# Antibody variants against a PTS EIIA domain

A loop tryptophan sat at the heart of the site, met by both antibody chains. The target was a PTS EIIA type-1 domain-containing protein from Idiomarina, and the binder was an Fv.

Target sequence: MPAFSLLAPCSGRLVDSSHHPSPLIRAHWLGRTTCIDVSSNQLLAPTAAKVDYVSPAGNFIHLLSSQHGRIMLFLGAYEQSTKIPAIQRHISSGNEVERGAPLLSLNQTLLRQQTNLYNLMAVILQPNIEFDTLTLRNSGAVTALESELVIQKDVS

Starting design: VH: QVQLQQSGPRLVRPSQTLSLTCAISGDSISTSGYEDSWIRQSPSRGLEWLGRTIFVFIWLNKYAVSVESRITVNPDTSRNQFTLQLNSVTPEDTALYYCARSHWGYGDEDFKAYWGQGTLVTVSS VL: QSALTQPASVSGSPGQSITISCTGTSSEIENLEYVHWYQQHPDKAPKVLLYETSKRPSGVSSRFSGSKSGNTASLTISGLQAEDQADYHCQSLTRYGRLVFGGGTKLTVL

The predicted pose of the binder on its target:
Amino acid sequence: MPAFSLLAPCSGRLVDSSHHPSPLIRAHWLGRTTCIDVSSNQLLAPTAAKVDYVSPAGNFIHLLSSQHGRIMLFLGAYEQSTKIPAIQRHISSGNEVERGAPLLSLNQTLLRQQTNLYNLMAVILQPNIEFDTLTLRNSGAVTALESELVIQKDVS
Amino acid sequence: QVQLQQSGPRLVRPSQTLSLTCAISGDSISTSGYEDSWIRQSPSRGLEWLGRTIFVFIWLNKYAVSVESRITVNPDTSRNQFTLQLNSVTPEDTALYYCARSHWGYGDEDFKAYWGQGTLVTVSS
Amino acid sequence: QSALTQPASVSGSPGQSITISCTGTSSEIENLEYVHWYQQHPDKAPKVLLYETSKRPSGVSSRFSGSKSGNTASLTISGLQAEDQADYHCQSLTRYGRLVFGGGTKLTVL
Repeated sequence: MPAFSLLAPCSGRLVDSSHHPSPLIRAHWLGRTTCIDVSSNQLLAPTAAKVDYVSPAGNFIHLLSSQHGRIMLFLGAYEQSTKIPAIQRHISSGNEVERGAPLLSLNQTLLRQQTNLYNLMAVILQPNIEFDTLTLRNSGAVTALESELVIQKDVS
Repeated sequence: QVQLQQSGPRLVRPSQTLSLTCAISGDSISTSGYEDSWIRQSPSRGLEWLGRTIFVFIWLNKYAVSVESRITVNPDTSRNQFTLQLNSVTPEDTALYYCARSHWGYGDEDFKAYWGQGTLVTVSS
Repeated sequence: QSALTQPASVSGSPGQSITISCTGTSSEIENLEYVHWYQQHPDKAPKVLLYETSKRPSGVSSRFSGSKSGNTASLTISGLQAEDQADYHCQSLTRYGRLVFGGGTKLTVL
């Protein structure tokens, strides 16, 4: 019985946040973090939420969910570009989205040509409930809107 | 060359609001990846992190649970400074208050931390 | 009570090595991660000695080293010198993204 269900926003392979090149991401400075090495061509809303902020290029998205708390989706690192050719943005700040709404379209060929890690999606969670018995998965394959990101901690 | 200069009152009465300012020179407050924090120190509790703001496309704040209901940290880009506002103070808020600015390096860059000079704030009637 | 426990004091003689521990004791800190160490001399602001457990900023002596095992981080000072007498603070991150300091350790050089 998961007390907190959060579905993957894209398909790929989970990578522990310790492998992220940004120290802010590795240190969980923005919140609890797992990373996805993205293989799909879309980023989808993992839950119904308000889009509090989306960067011009689309590589940083801040969602407010009444069910989950704050969710940030961060492709790459401190990139401040106003346009990234591999990314097509489908949302604006202030929009309300339902689970599964398209947030971004991603061109995998162009992403793989980038040297600045646009293919690694940090999923950052500031939960609105106690998270003591729960953790974010950090390995294995995930399928968009099918795979759970939150699991019970192992007790030993 | 980054320097932090603190200003604000040294005596505050109980139930009032403590406001402190940290002015930054040698760098822009809106430089991405910098964390701007308030920390206080007292003999009974040692160093106590109070909260921070960080610029990552937008300003993102986080506060210590112990003061979360009473604290605000506000960046002010026009004056290149950030403020601490702590409401409803009691004598237990008496402490030496520091502002600090930390740069979380990327790639080969070093971690850097800069501290203000400290402001001793007494809360008493 | 702090989520990070440090010994209140340690002492050593010049030339010796000492170790200061920092142990996560709260459910908010299960895997002690990204520990920073600060040195603080009397009447001065703390200064960073180590970040991310074992990394030294430019200008910090190689006599200072850090490690982690399980939920305990350690600061080791080799070749103690008189100027090493100071307070030492560890800092880490809770799983909710809040920072916390240990209670501090006073090092006395005999």

Structures and binding effects alike were computed, not measured. Numbering ran sequentially along each chain; antibody residues carry VH or VL, and all others belong to the target. Each step mutated the reference, the best design up to that point.

## 1. VH F57L and VL L93K

VH F57, in CDR-H2, nestled among Y53, S55, F60, F74, E79 and Q80, while VL L93, in CDR-L3, touched H28. Predicted binding was greatly reduced, and the start remained the reference. The complex could not be modelled reliably, so new contacts were unknown. A smaller side chain in the aromatic patch, a partly buried charge, or both may have been responsible.

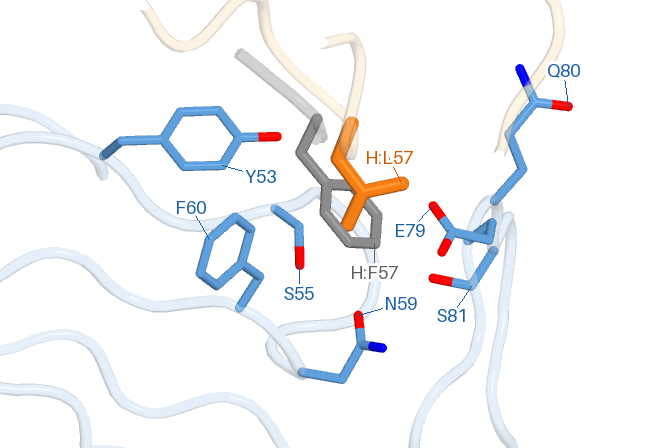
VH F57L near Y53, F60 and Q80, with the old side chain gray, the new one orange and target residues blue. The close-ups each come from a single predicted structure, whose polar contacts are dashed; the discussion ignores those that don't recur across predictions.

## 2. VH L60Q and VH Y106F

VH L60 grazed L30, F60, H62 and M72; VH Y106, in CDR-H3, lay against P21, S22 and A77. The variant was a far poorer predicted binder and was dropped. VH Q60 met M72, VH F106 traded P21 for P23, and the salt bridge from VL E52 to R26 disappeared. A polar amide may have suited its largely nonpolar surroundings poorly, though the lost hydroxyl could also have mattered.

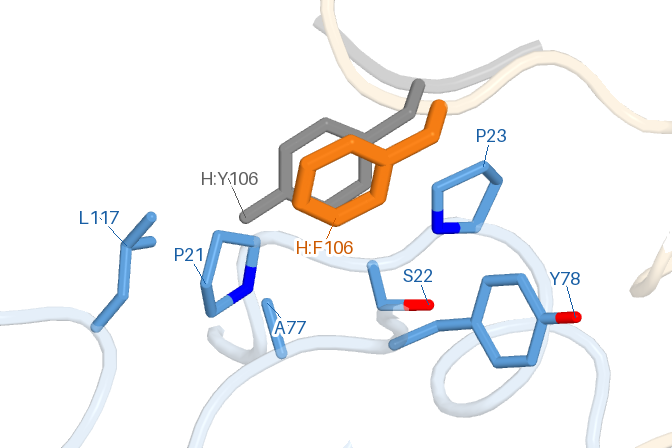
VH Y106F beside P21, S22, P23 and A77.

## 3. VH I54L and VH W104F

VH I54 only brushed L24, W29 and L30, whereas VH W104 rested on P23, L24, A27 and W29. The pair was predicted to improve binding and entered the reference. VH L54 settled against L24 and L30. VH F104 gave up A27 but hydrogen-bonded to Y78 through its backbone. The smaller ring may have let CDR-H3 sit better, although neither mutation was tested alone.

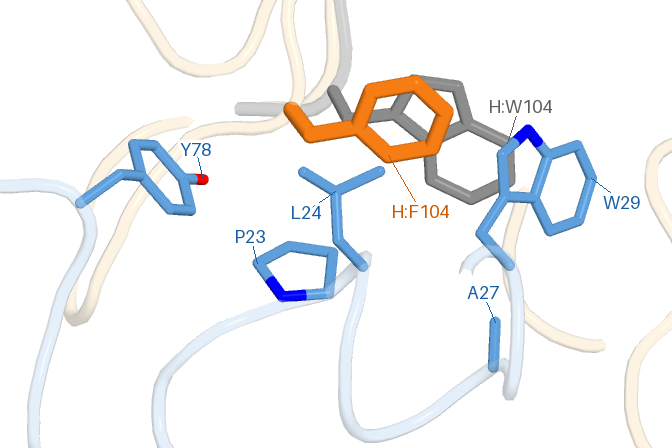
VH W104F among P23, L24, A27, W29 and Y78.

## 4. VH G33N and VH R52K

VH G33 lay just within reach of L24 and Y78, and VH R52 hydrogen-bonded to the W29 backbone. This variant severely underperformed in silico and was discarded. VH N33 found no lasting contact, and VH K52 lost the hydrogen bond. Lysine perhaps could not reproduce arginine's reach and geometry, or CDR-H1 needed glycine's flexibility.

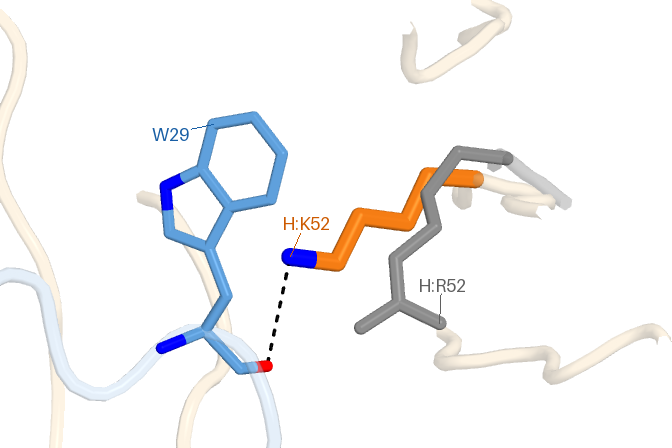
VH R52K next to W29.

## 5. VH D110E and VL G97Q

Neither VH D110, in CDR-H3, nor VL G97, in CDR-L3, touched the target consistently. Predicted binding was improved, and both mutations were kept. VL Q97 lay against L30 and G31, VH E110 stayed uninvolved, and VH K62 gained a hydrogen bond to Q126. Glutamine plausibly filled unused space, though an indirect effect of VH E110 remained possible.

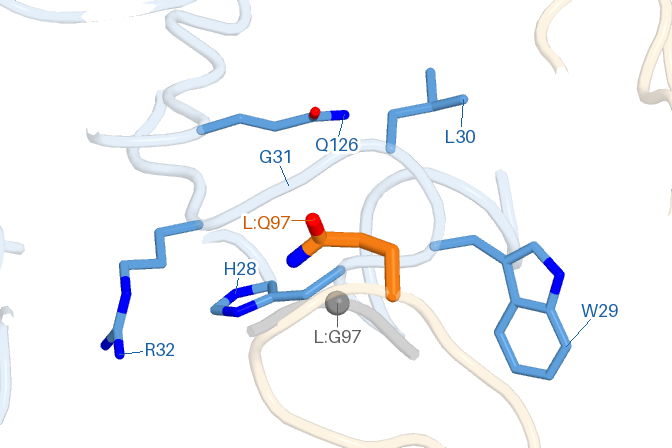
VL G97Q near L30, G31 and Q126.

## 6. VH S32N and VL R95K

VH S32, in CDR-H1, touched Y78. VL R95 formed salt bridges with E130 and D132 but pressed against the similarly charged R32. The variant outperformed the reference in silico and replaced it. VH N32 hydrogen-bonded to the Y78 backbone and contacted Y78 and Q80, while VL K95 kept only the D132 bridge. The longer reach of the asparagine amide offered one possible explanation.

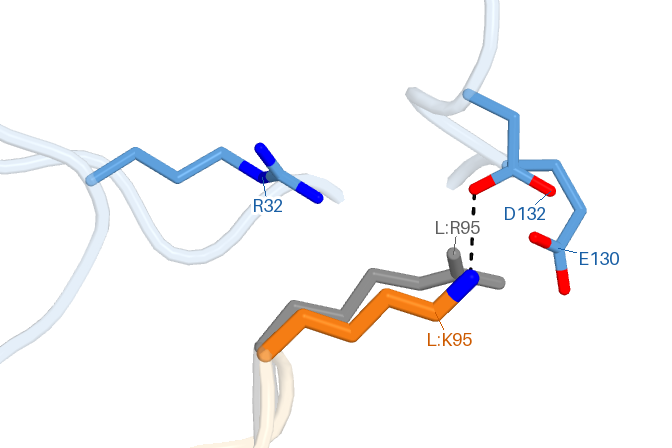
VL R95K with R32, E130 and D132.

## 7. VH G107D and VL K95D

VH G107 shared a backbone hydrogen bond with P21, and VL K95 paired with D132. Predicted binding was essentially unchanged, so the reference stood. VH D107 kept the backbone bond and added a salt bridge to R26, whereas VL D95 lost D132. Gain and loss may have cancelled, or neither bridge counted for much.

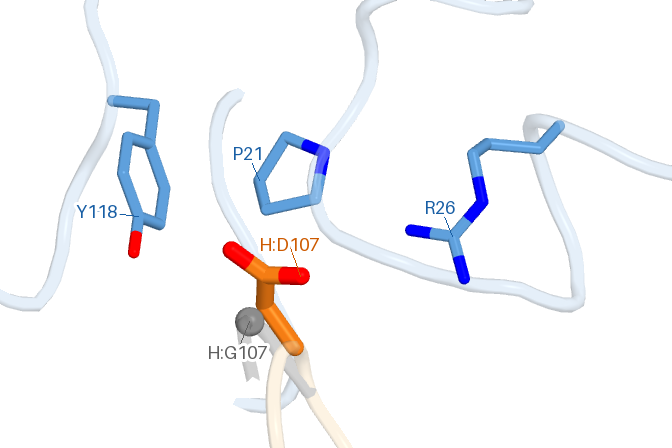
VH G107D near P21, R26 and Y118.

## 8. VH D36G and VL K95R

VH D36 had no regular target partner, while VL K95 bridged to D132. The variant performed much like the reference in silico and was not adopted. VH G36 stayed out of the interface, and VL R95 held D132 while again crowding R32. Either cation apparently served, which pointed to VH S32N as the likelier contributor in step 6.

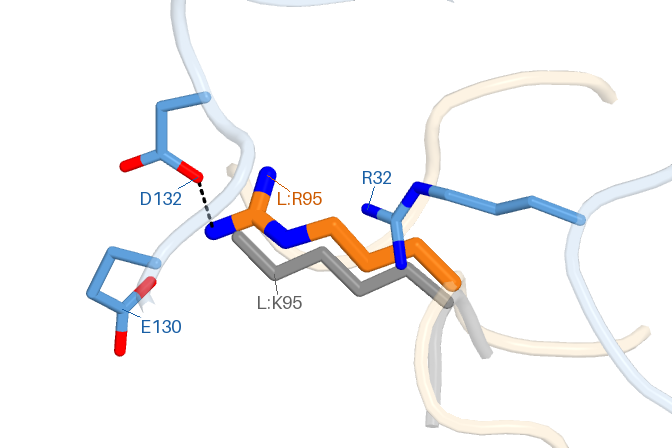
VL K95R beside R32, E130 and D132.

## 9. VH Y106V and VH G107W

VH Y106 covered P21, S22, A77 and Y118, next to the backbone bond between VH G107 and P21. Predicted binding hardly moved, and neither mutation was kept. VH V106 contacted S22, A77 and Y78, while VH W107 preserved the bond and took over P21 and Y118. The new ring may have compensated for the one removed.

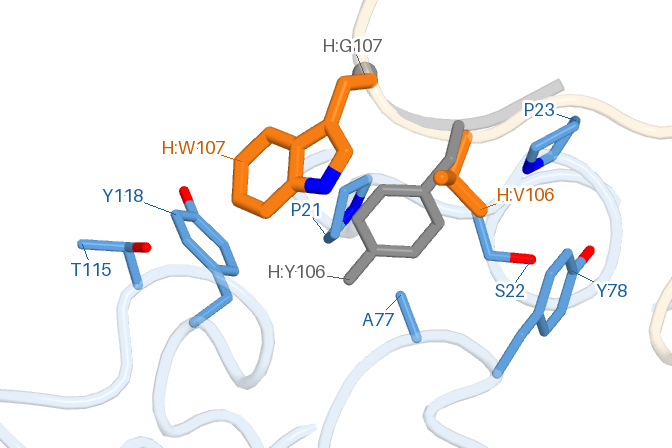
VH Y106V and VH G107W among P21, S22, A77, Y78 and Y118.

## 10. VL L93H and VL L99V

Both of these CDR-L3 leucines leaned on W29. The result was a comparable predicted binder, leaving the reference in place. Both replacements still touched W29, and VL H93 hydrogen-bonded to the A27 backbone, although VL Y96 lost its bond to E130. Uncharged side chains that maintained contact with the tryptophan seemed acceptable.

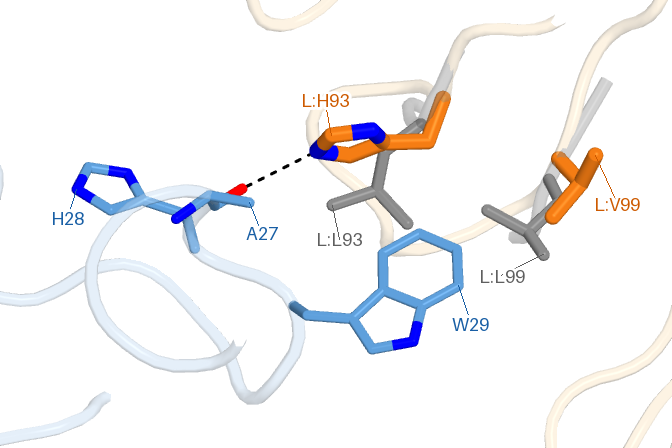
VL L93H and VL L99V around A27, H28 and W29.

## 11. VH Y34T and VH D36W

Neither CDR-H1 residue had a persistent target contact. Predicted binding stayed about level, and the reference was retained. The replacements also failed to engage the target, probably explaining why such large changes in size mattered so little.

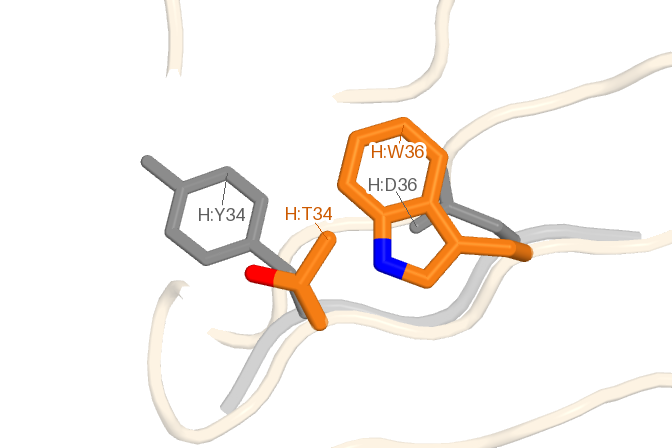
VH Y34T and VH D36W, with no target residue near enough to show.

## 12. VH N32S and VL L93D

VH N32 bonded to the Y78 backbone and touched Q80, while VL L93 flanked W29. These mutations were predicted to impair binding greatly and were rejected. VH S32 lost the hydrogen bond, and VL D93 only skimmed A27 and W29. Besides the loss of the amide, placing a carboxylate beside the indole ring probably carried a desolvation cost.

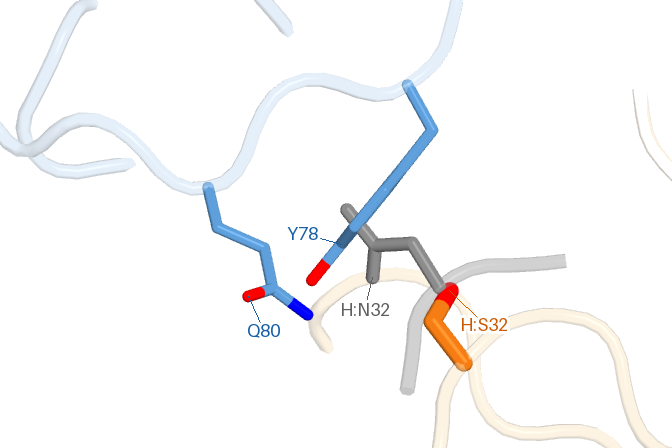
VH N32S near Y78 and Q80.

## 13. VH E35V and VL H36F

VH E35 both touched and hydrogen-bonded to W29, which VL H36 scarcely reached. Predicted binding was similar, and the reference held. VH V35 and VL F36 both lay against W29, so added nonpolar contact may have offset the missing hydrogen bond.

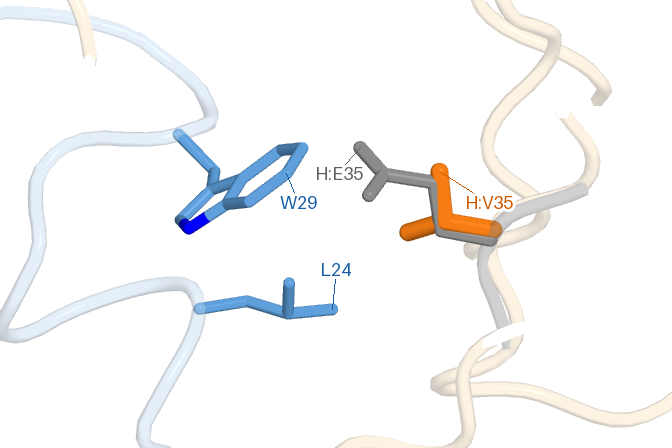
VH E35V beside L24 and W29.

## 14. VL E52Y and VL K55W

In CDR-L2, VL E52 formed a salt bridge with R26, while VL K55 put a positive charge near it. The variant roughly matched the reference in silico and was set aside. VL Y52 met P23, and VL W55 had no stable partner. Removing an attraction and a repulsion together may have left the balance intact.

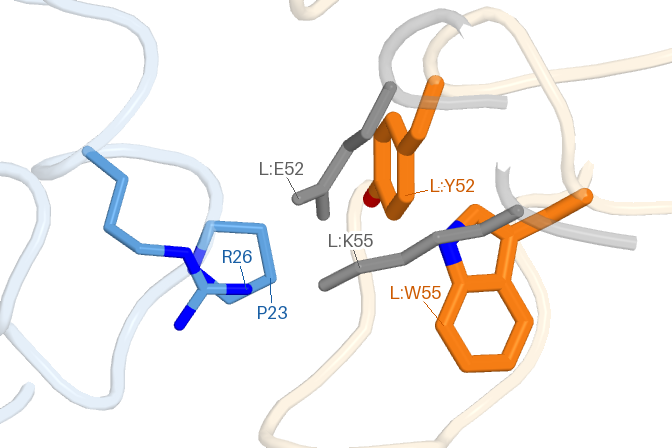
VL E52Y and VL K55W with P23 and R26.

## 15. VL K55V and VL L99Y

VL K55 sat near R26, and VL L99 rested on W29. This was a poorer predicted binder and was not carried forward. VL V55 made no lasting contact, VL Y99 only grazed W29, and CDR-H2 lost contacts with L24, F74 and Q80. Since valine had been tolerated at VL position 99, tyrosine was possibly too bulky.

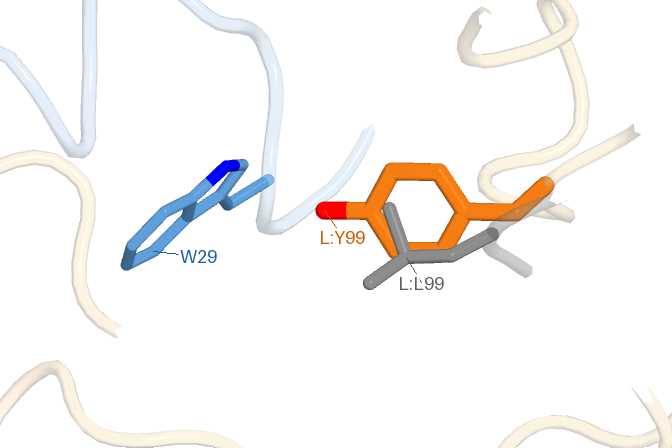
VL L99Y next to W29.

## 16. VH Y34T and VH L54I

VH Y34 lay outside the interface, and VH L54 touched L24. Predicted binding was little changed, and the reference stayed. VH T34 remained uninvolved, while VH I54 contacted L24, W29 and L30. Either isomer seemed adequate, suggesting that VH W104F had mattered more in step 3.

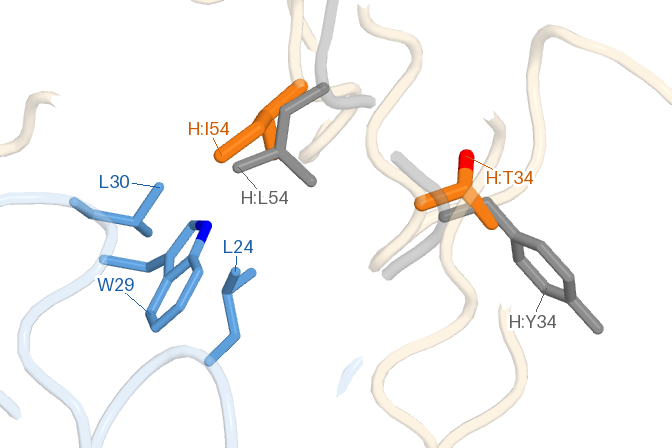
VH L54I and VH Y34T with L24, W29 and L30.

## What the predictions favored

The best design came from step 6 and was a far better predicted binder than the start, with a confidently modelled interface. It carried VH S32N, VH I54L, VH W104F, VH D110E, VL R95K and VL G97Q.

Final design: VH: QVQLQQSGPRLVRPSQTLSLTCAISGDSISTNGYEDSWIRQSPSRGLEWLGRTLFVFIWLNKYAVSVESRITVNPDTSRNQFTLQLNSVTPEDTALYYCARSHFGYGDEEFKAYWGQGTLVTVSS VL: QSALTQPASVSGSPGQSITISCTGTSSEIENLEYVHWYQQHPDKAPKVLLYETSKRPSGVSSRFSGSKSGNTASLTISGLQAEDQADYHCQSLTKYQRLVFGGGTKLTVL

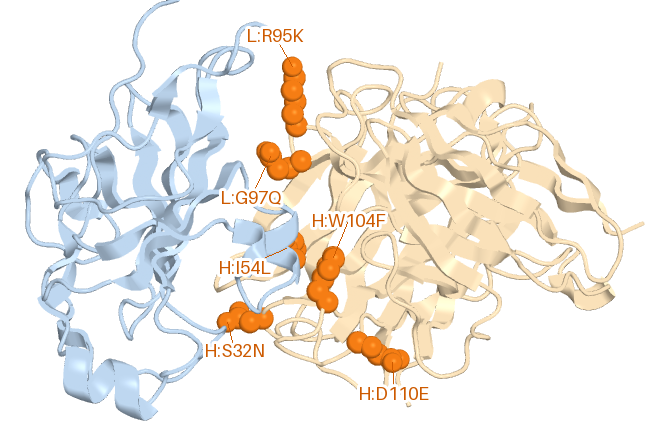
The final complex, with the target pale blue, the binder pale orange and side chains that differ from the start as orange spheres.

Because mutations came in pairs, preferences at single positions remained inferences. Around W29, the predictions favored VH R52 bonding to the backbone, phenylalanine at VH 104, an aliphatic residue at VH 54, and uncharged, moderately sized side chains at VL 93 and VL 99. Nearby, VL Q97 reached L30 and G31.

The aromatic patch of Y53, F60 and F74 was matched by VH F57, flanked by nonpolar VH V56 and VH I58. The Y78 backbone suited an amide at VH 32, and P21 paired with the backbone of VH 107 whichever side chain was tried. Salt bridges to R26 and D132 appeared more negotiable.

The predictions argued against charge at VL 93, a large ring at VL 99 and shrinking VH F57 or VH N32. They also advised caution in replacing VH G33, VH R52 or VH L60, and in putting phenylalanine at VH 106.